Client: What is the target, and how does the starting design sit on it?

The target is an aspartyl protease family protein from a Caldilineaceae bacterium, possibly a single domain: MRSSSFQYSHTIYPPAPIAKFIVRGPQAEETLNGLLDSGSDATMIPLSILVQIGARFQSTDRIRTVGGGIQDVALYLVAIQIAGHNLYGIEAVATEYEDEIIIGRDVLNHLITILDGINSMTEIS

The starting design is a 65-residue minibinder: MRTVDVRARAREVGRSWSVRVEIDGREFLVIARKTPESRRLGRFRARFSAVPDNELVELRVEIER

Folding the sequences together gives this model.
């Protein structure tokens, strides 16, 4: 079994667990750094990146925001490669914010993830 | 779009089915959202693109007991 290690990002305050991953669509792929967020139901990727890789629009969905409101979001079909794992059929949420790259439970629930805040390192296997 | 009928073991993972399938000699781990119908009927559909061939694949999965 392979594991991959990633340093926390110190450009985010407080320092945050980031992992490198590849998002793939029919046309292209992009290497991204995403926040590991077990509090998020879904992986979130900027719409500009989803368009660039040719990701296919699947549907709209409703998500609950932190403020308690309901928001309609667009879901796009992608493949995710992270720490040697290839996950197909992921429906990523398109976000308007270019720096909002979130790896959510749709991905994390298929991985073993260790958040080592003492050493500012993430281990994924 | 290519449609593939499979009978496979599927794993429940949160709000998803997870299934390993072999298509044209390649193995894929494919994720699909659960629906009330999928659990009751023991079958579901999943969609993915198999890079690099760029073809959209729809799996019709019959869950193997």

Consultant: Its fourth strand runs along the target, with binder Leu29 and Ile31 making backbone hydrogen bonds to target Tyr88. Binder Phe28 and Phe48 rest against that tyrosine, while binder Arg15 and Arg33 form salt bridges with target Asp41 and Asp61, respectively. Every structure and outcome here is computed rather than measured, however plausible it sounds. Each mutant is compared with the baseline, the best design so far.

Client: Binder Phe28 and Phe48 contact target Tyr88, and binder Leu56 contacts target Arg56. Verdict on p.Phe28Ile, p.Phe48Leu and p.Leu56Glu together?

Consultant: Predicted to be very detrimental, with no reliable pose. Removing the aromatic rings beside target Tyr88 may be responsible, but the mutations aren't separated.

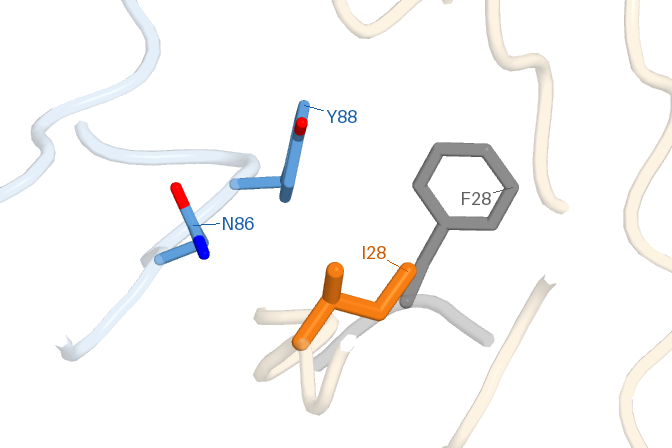
Binder p.Phe28Ile near target Asn86 and Tyr88, with the old side chain gray, the new one orange and target residues blue. Here and below, any dashes link polar atoms that lie close in one sampled model; the text goes by what most predictions agree on, which may be fewer bonds.

Client: Binder loop residue Gly14 grazes target Asn109, Phe28 meets target Tyr88, and Val51 meets target Arg24. Do p.Gly14Asn, p.Phe28Tyr and p.Val51Asp improve recognition?

Consultant: No, predicted recognition worsens sharply, and no convincing complex emerges. The loop may need glycine's flexibility, or aspartate may suit valine's place poorly.

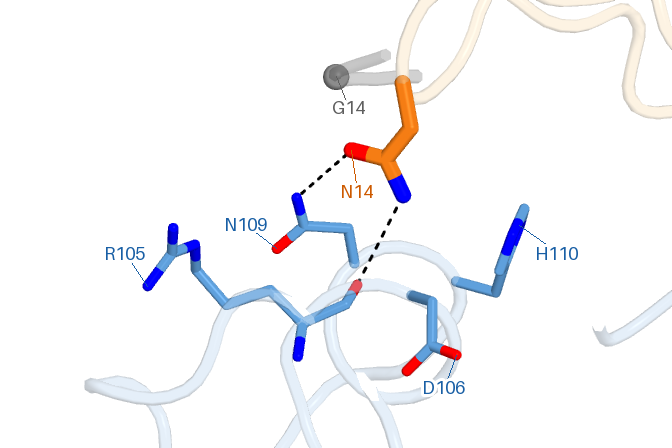
Binder p.Gly14Asn near target Arg105, Asp106, Asn109 and His110.

Client: Binder Arg33 pairs with target Asp61, and Ser49 brushes target Pro26, Leu77 and Tyr88. Assume p.Arg33Leu and p.Ser49Met are introduced. Is binding predicted to drop?

Consultant: Yes, steeply, and the binder's placement becomes uncertain. Leucine cannot form that salt bridge, though methionine could share the blame.

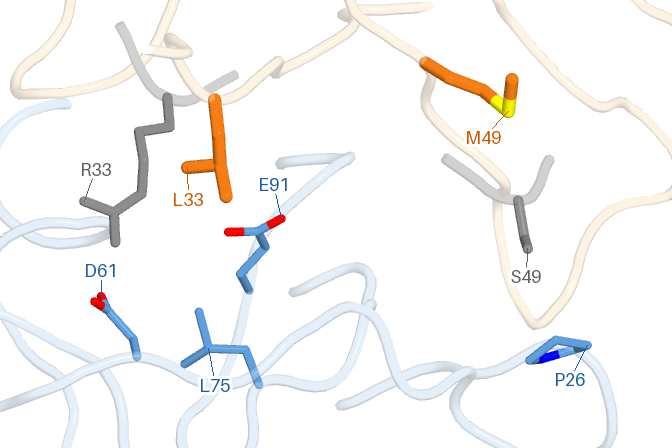
Binder p.Arg33Leu and p.Ser49Met, overlaid on the earlier pose, near target Pro26, Asp61, Leu75 and Glu91.

Client: Verdict on p.Phe28Tyr alone, where the binder's ring meets target Tyr88?

Consultant: Predicted to be beneficial, and it becomes the baseline. Tyrosine keeps the same packing partner, so the contacts don't explain the gain. The earlier loss with this mutation probably came from its companions.

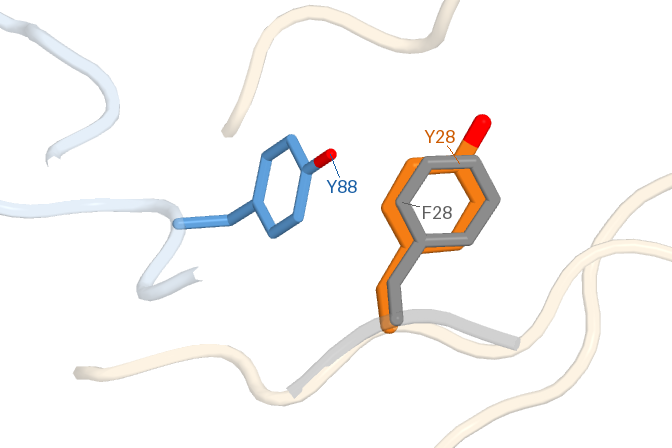
Binder p.Phe28Tyr beside target Tyr88.

Client: Binder Tyr28 now lies against target Tyr88. Does p.Tyr28Leu improve recognition?

Consultant: No, predicted recognition is much worse, without a dependable pose. Greasiness alone seems insufficient here; a flat ring probably fits the target's tyrosine better than a branched chain.

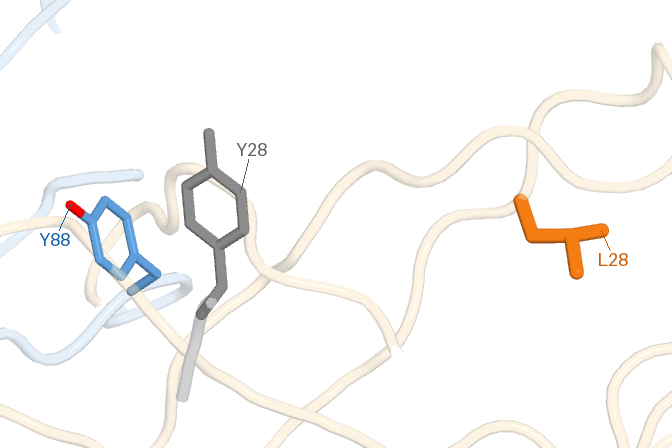
Binder p.Tyr28Leu, overlaid on the earlier pose, beside target Tyr88.

Client: Binder Leu29 touches target Leu87 and bonds to Tyr88's backbone, Phe48 touches target Tyr88, and Leu56 touches target Arg56. With p.Leu29Ile, p.Phe48Gln and p.Leu56Asn, is binding predicted to drop?

Consultant: Yes, heavily. Binder Ile29 adds a backbone bond to target Asn86 and Gln48 still meets target Tyr88, but Asn56 has no steady partner. The pose shifts, breaking the salt bridges of binder Arg15 and Arg33, which may outweigh the added bonding.

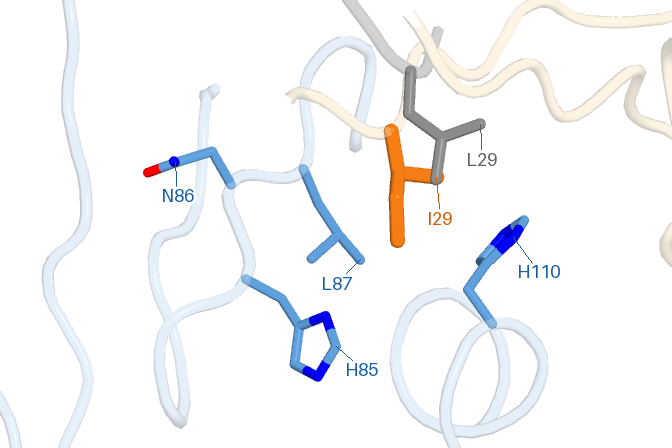
Binder p.Leu29Ile near target His85, Asn86, Leu87 and His110.

Client: Binder Ile31 nestles against target Ile90 and His110, Arg33 pairs with target Asp61 and Glu91, and Leu56 meets target Arg56. Verdict on p.Ile31Glu, p.Arg33Gln and p.Leu56Tyr?

Consultant: Strongly detrimental in the prediction. Binder Tyr56 gains contacts with target Leu77 and Gln58, but Gln33 loses the salt bridges. Binder Glu31 keeps its backbone pairing yet trades target His110 for Asp106. Removing a positive charge and adding a negative one probably suits this acidic patch badly.

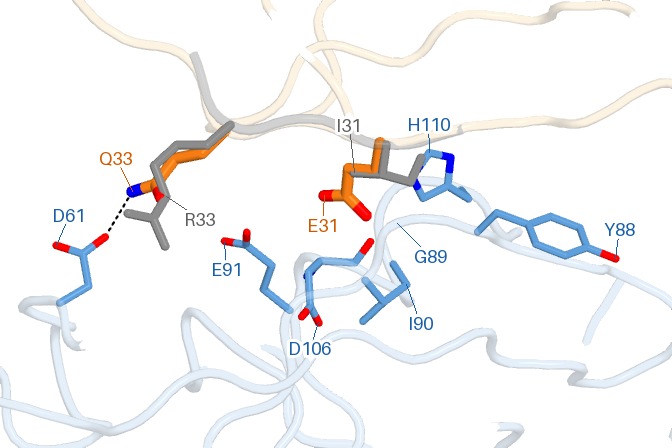
Binder p.Ile31Glu and p.Arg33Gln near target Asp61, Tyr88, Ile90, Glu91, Asp106 and His110.

Client: Binder Ile31 contacts target Tyr88, Ile90 and His110, Ser49 skims the patch around target Leu77, and Leu56 meets target Arg56. Do p.Ile31Tyr, p.Ser49Leu and p.Leu56Gln improve recognition?

Consultant: No, predicted recognition falls a long way, with no trustworthy pose. A bulky ring at binder position 31 might crowd the paired strands, though any of these mutations could contribute.

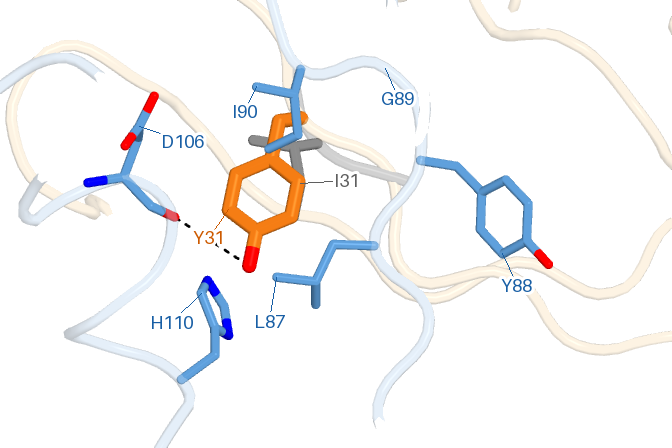
Binder p.Ile31Tyr near target Leu87, Tyr88, Ile90, Asp106 and His110.

Client: Binder Val13 touches target Asn109 and His110, helix residue Leu41 has no steady partner, and Ser49 only grazes target Pro26, Arg56, Leu77 and Tyr88. Assume p.Val13Ser, p.Leu41Arg and p.Ser49Tyr. Is binding predicted to drop?

Consultant: No, it's predicted to rise greatly, and all three enter the baseline. Binder Tyr49 packs against target Pro26, Leu77 and Val78 and hydrogen-bonds to the backbone of target Arg56 and Leu77. Binder Ser13 bonds to target Asn109, while Arg41 stays out of contact. The tyrosine plausibly fills space that serine left empty, but its share isn't isolated.

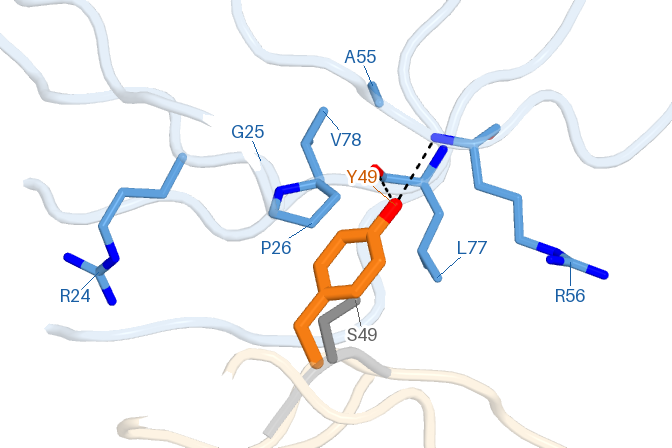
Binder p.Ser49Tyr near target Pro26, Arg56, Leu77 and Val78.

Client: Binder Ser18 brushes target His110, Val30 touches target Tyr88, and Tyr49 has those backbone bonds. Verdict on p.Ser18Asp, p.Val30Leu and p.Tyr49Phe?

Consultant: Predicted to be highly detrimental. Binder Asp18 bonds to target His110, and Leu30 retains the Tyr88 contact. Binder Phe49 still packs in place but loses the hydrogen bonds, which makes the missing hydroxyl a suspect.

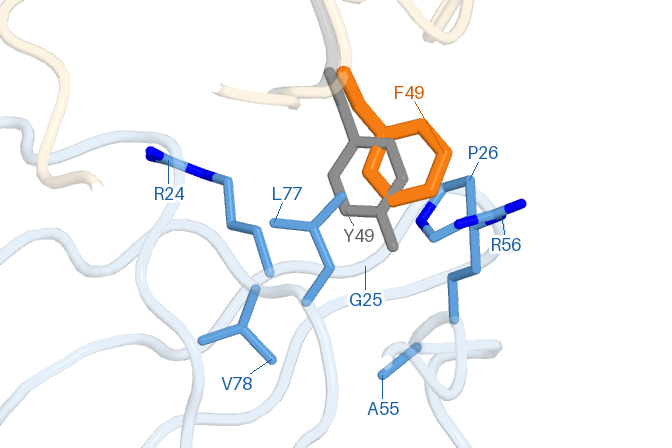
Binder p.Tyr49Phe near target Pro26, Arg56, Leu77 and Val78.

Client: Binder Ser16 has no lasting target contact, while Asn54 rests on target Pro26 and bonds to its backbone. Do p.Ser16Tyr and p.Asn54Gly improve recognition?

Consultant: Yes, predicted recognition improves, and both join the baseline. Binder Tyr16 reaches the backbone of target Asp41 with a hydrogen bond and leans on target Asp106. Binder Gly54 nearly lets go of target Pro26, while Tyr49 adds packing against target Gly25 and Arg56. Tyrosine's longer reach may explain the gain, although glycine could help too.

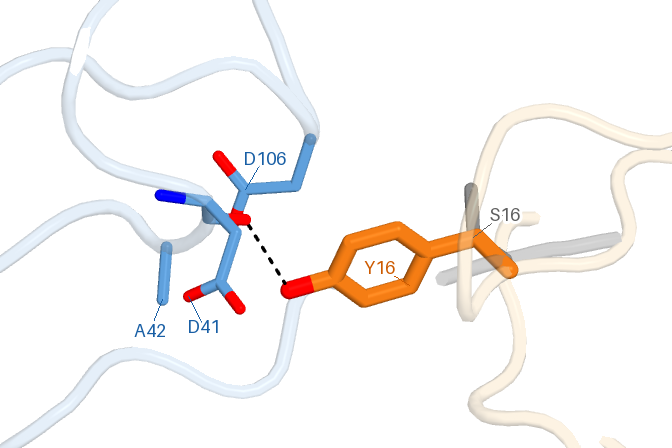
Binder p.Ser16Tyr near target Asp41, Ala42 and Asp106.

Client: Binder Arg15 pairs with target Asp41 and Asp61, Ser18 grazes target His110, and Tyr49 bonds to target Arg56 and Leu77. Assume p.Arg15Met, p.Ser18Gln and p.Tyr49Phe. Is binding predicted to drop?

Consultant: Yes, substantially. Binder Gln18 bonds to target His110, but Met15 gives up the salt bridges and Phe49 the backbone bonds. Binder Arg11 and Ser13 also lose their bonds to target Asn109. Similar bulk apparently cannot replace these polar interactions.

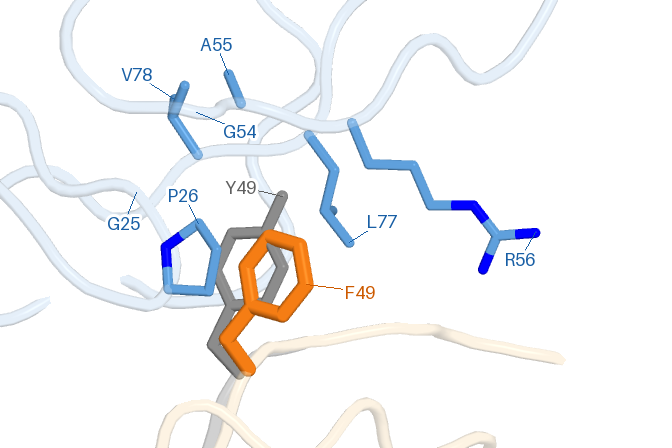
Binder p.Tyr49Phe near target Gly25, Pro26, Arg56 and Leu77.

Client: Verdict on p.Tyr28Arg, replacing the binder ring that lies against target Tyr88?

Consultant: Predicted to be detrimental. Arginine still reaches target Tyr88, but binder Val51 loses its contact there. Arginine's flat tip may partly imitate a ring, which could explain why it costs less than leucine does.

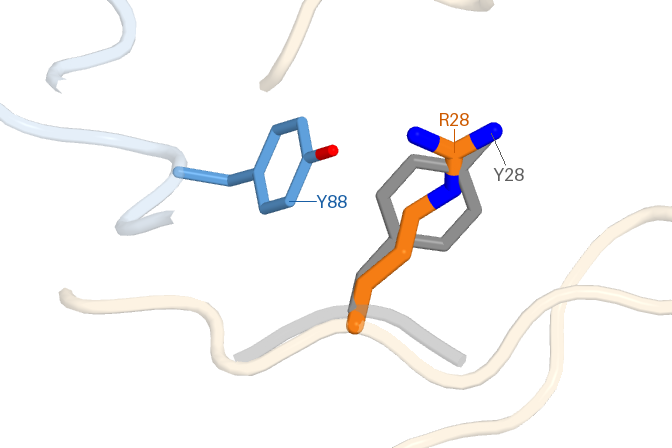
Binder p.Tyr28Arg beside target Tyr88.

Client: Binder Tyr49 contacts target Gly25, Pro26, Arg56 and Leu77, Gly54 skims target Pro26, and Leu56 meets target Arg56. Do p.Tyr49Gln, p.Gly54Gln and p.Leu56Ile improve recognition?

Consultant: No, predicted recognition worsens. Binder Gln54 packs against target Pro26 and Ile56 keeps its partner, but Gln49 retains only the Pro26 contact, a likely cost. The contacts don't explain why this loss is milder than in the Phe49 mutants.

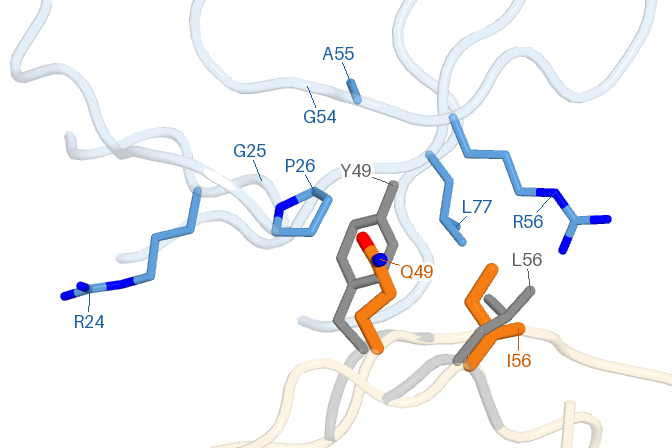
Binder p.Tyr49Gln and p.Leu56Ile near target Gly25, Pro26, Arg56 and Leu77.

Client: Binder Ser13 bonds to target Asn109, and Phe48 rests on target Tyr88. With p.Ser13Thr and p.Phe48Val, is binding predicted to drop?

Consultant: Yes, it's predicted to drop. Binder Thr13 bonds to target Asn109 and His110, but Arg11 loses its bonds to them, and Arg15 its bridge to target Asp61. Binder Val48 still touches target Tyr88, though presumably it covers less than a ring.

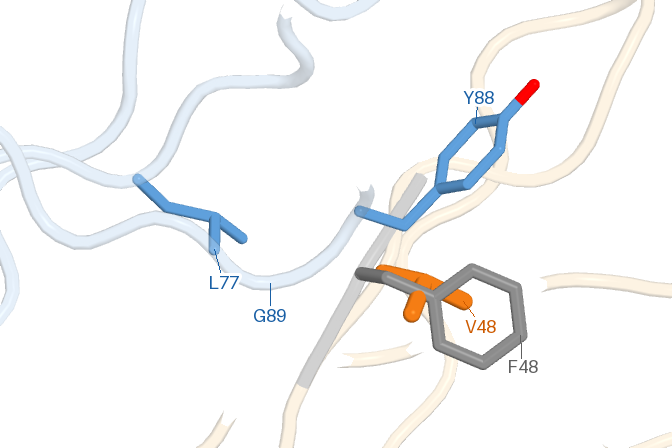
Binder p.Phe48Val near target Leu77, Tyr88 and Gly89.

Client: Binder Tyr16 bonds to the backbone of target Asp41, and Tyr49 to that of target Arg56 and Leu77. Verdict on p.Tyr16Gly and p.Tyr49Phe?

Consultant: Severely detrimental, as predicted for the pair together. Binder Gly16 loses steady contact, and Phe49 packs without hydrogen bonding. Binder Arg11 and Ser13 lose their bonds to target Asn109 too. Every Phe49 mutant fares far worse, suggesting the hydroxyl matters, although that mutation never comes alone.

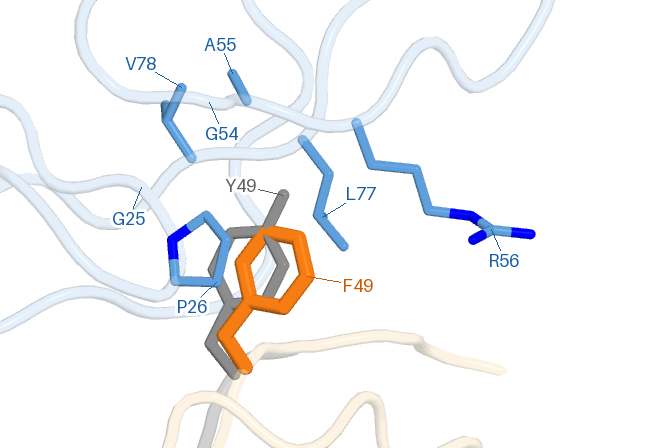
Binder p.Tyr49Phe near target Gly25, Pro26, Arg56 and Leu77.

Client: Binder Arg11 hydrogen-bonds to target His110 and the backbone of Asn109. Does p.Arg11Phe improve recognition?

Consultant: No; predicted recognition is about the same, so the baseline stays. Binder Phe11 has no steady target contact, while Ile31 picks up target Leu87. The arginine's bonds seem dispensable, perhaps because water competes for them.

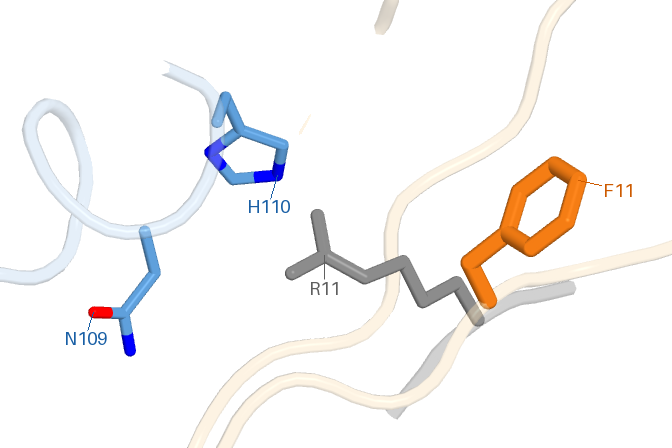
Binder p.Arg11Phe near target Asn109 and His110.

Client: Which design comes out best overall?

Consultant: The one carrying p.Val13Ser, p.Ser16Tyr, p.Phe28Tyr, p.Leu41Arg, p.Ser49Tyr and p.Asn54Gly. It is predicted to bind far better than the start, with a confidently modelled interface.

Its sequence is: MRTVDVRARARESGRYWSVRVEIDGREYLVIARKTPESRRRGRFRARFYAVPDGELVELRVEIER

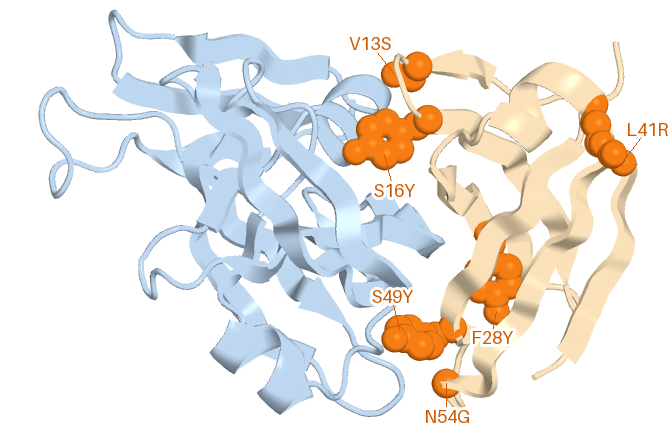
The whole final complex, with the target pale blue, the binder pale orange and side chains that differ from the start as orange spheres.

Client: So what does this target want from a binder?

Consultant: The predictions favor a strand that pairs with target Tyr88's backbone through binder Leu29 and Ile31, with Tyr28 and Phe48 against that tyrosine. They favor tyrosines at binder positions 49 and 16, combining packing with hydrogen bonds to the target's backbone. Binder Arg15 and Arg33 suit the acidic patch of target Asp41, Asp61 and Glu91. Binder Ser13 offers a small polar partner for target Asn109, Leu56 rests against target Arg56, and position 11 looks tolerant.

The clearest thing to avoid is losing the aromatic ring at binder position 28. With less certainty, because those mutations come in groups, the predictions also disfavor removing Tyr49's hydroxyl or Phe48's ring, neutralizing Arg15 or Arg33, and putting an acidic or bulky side chain at position 31.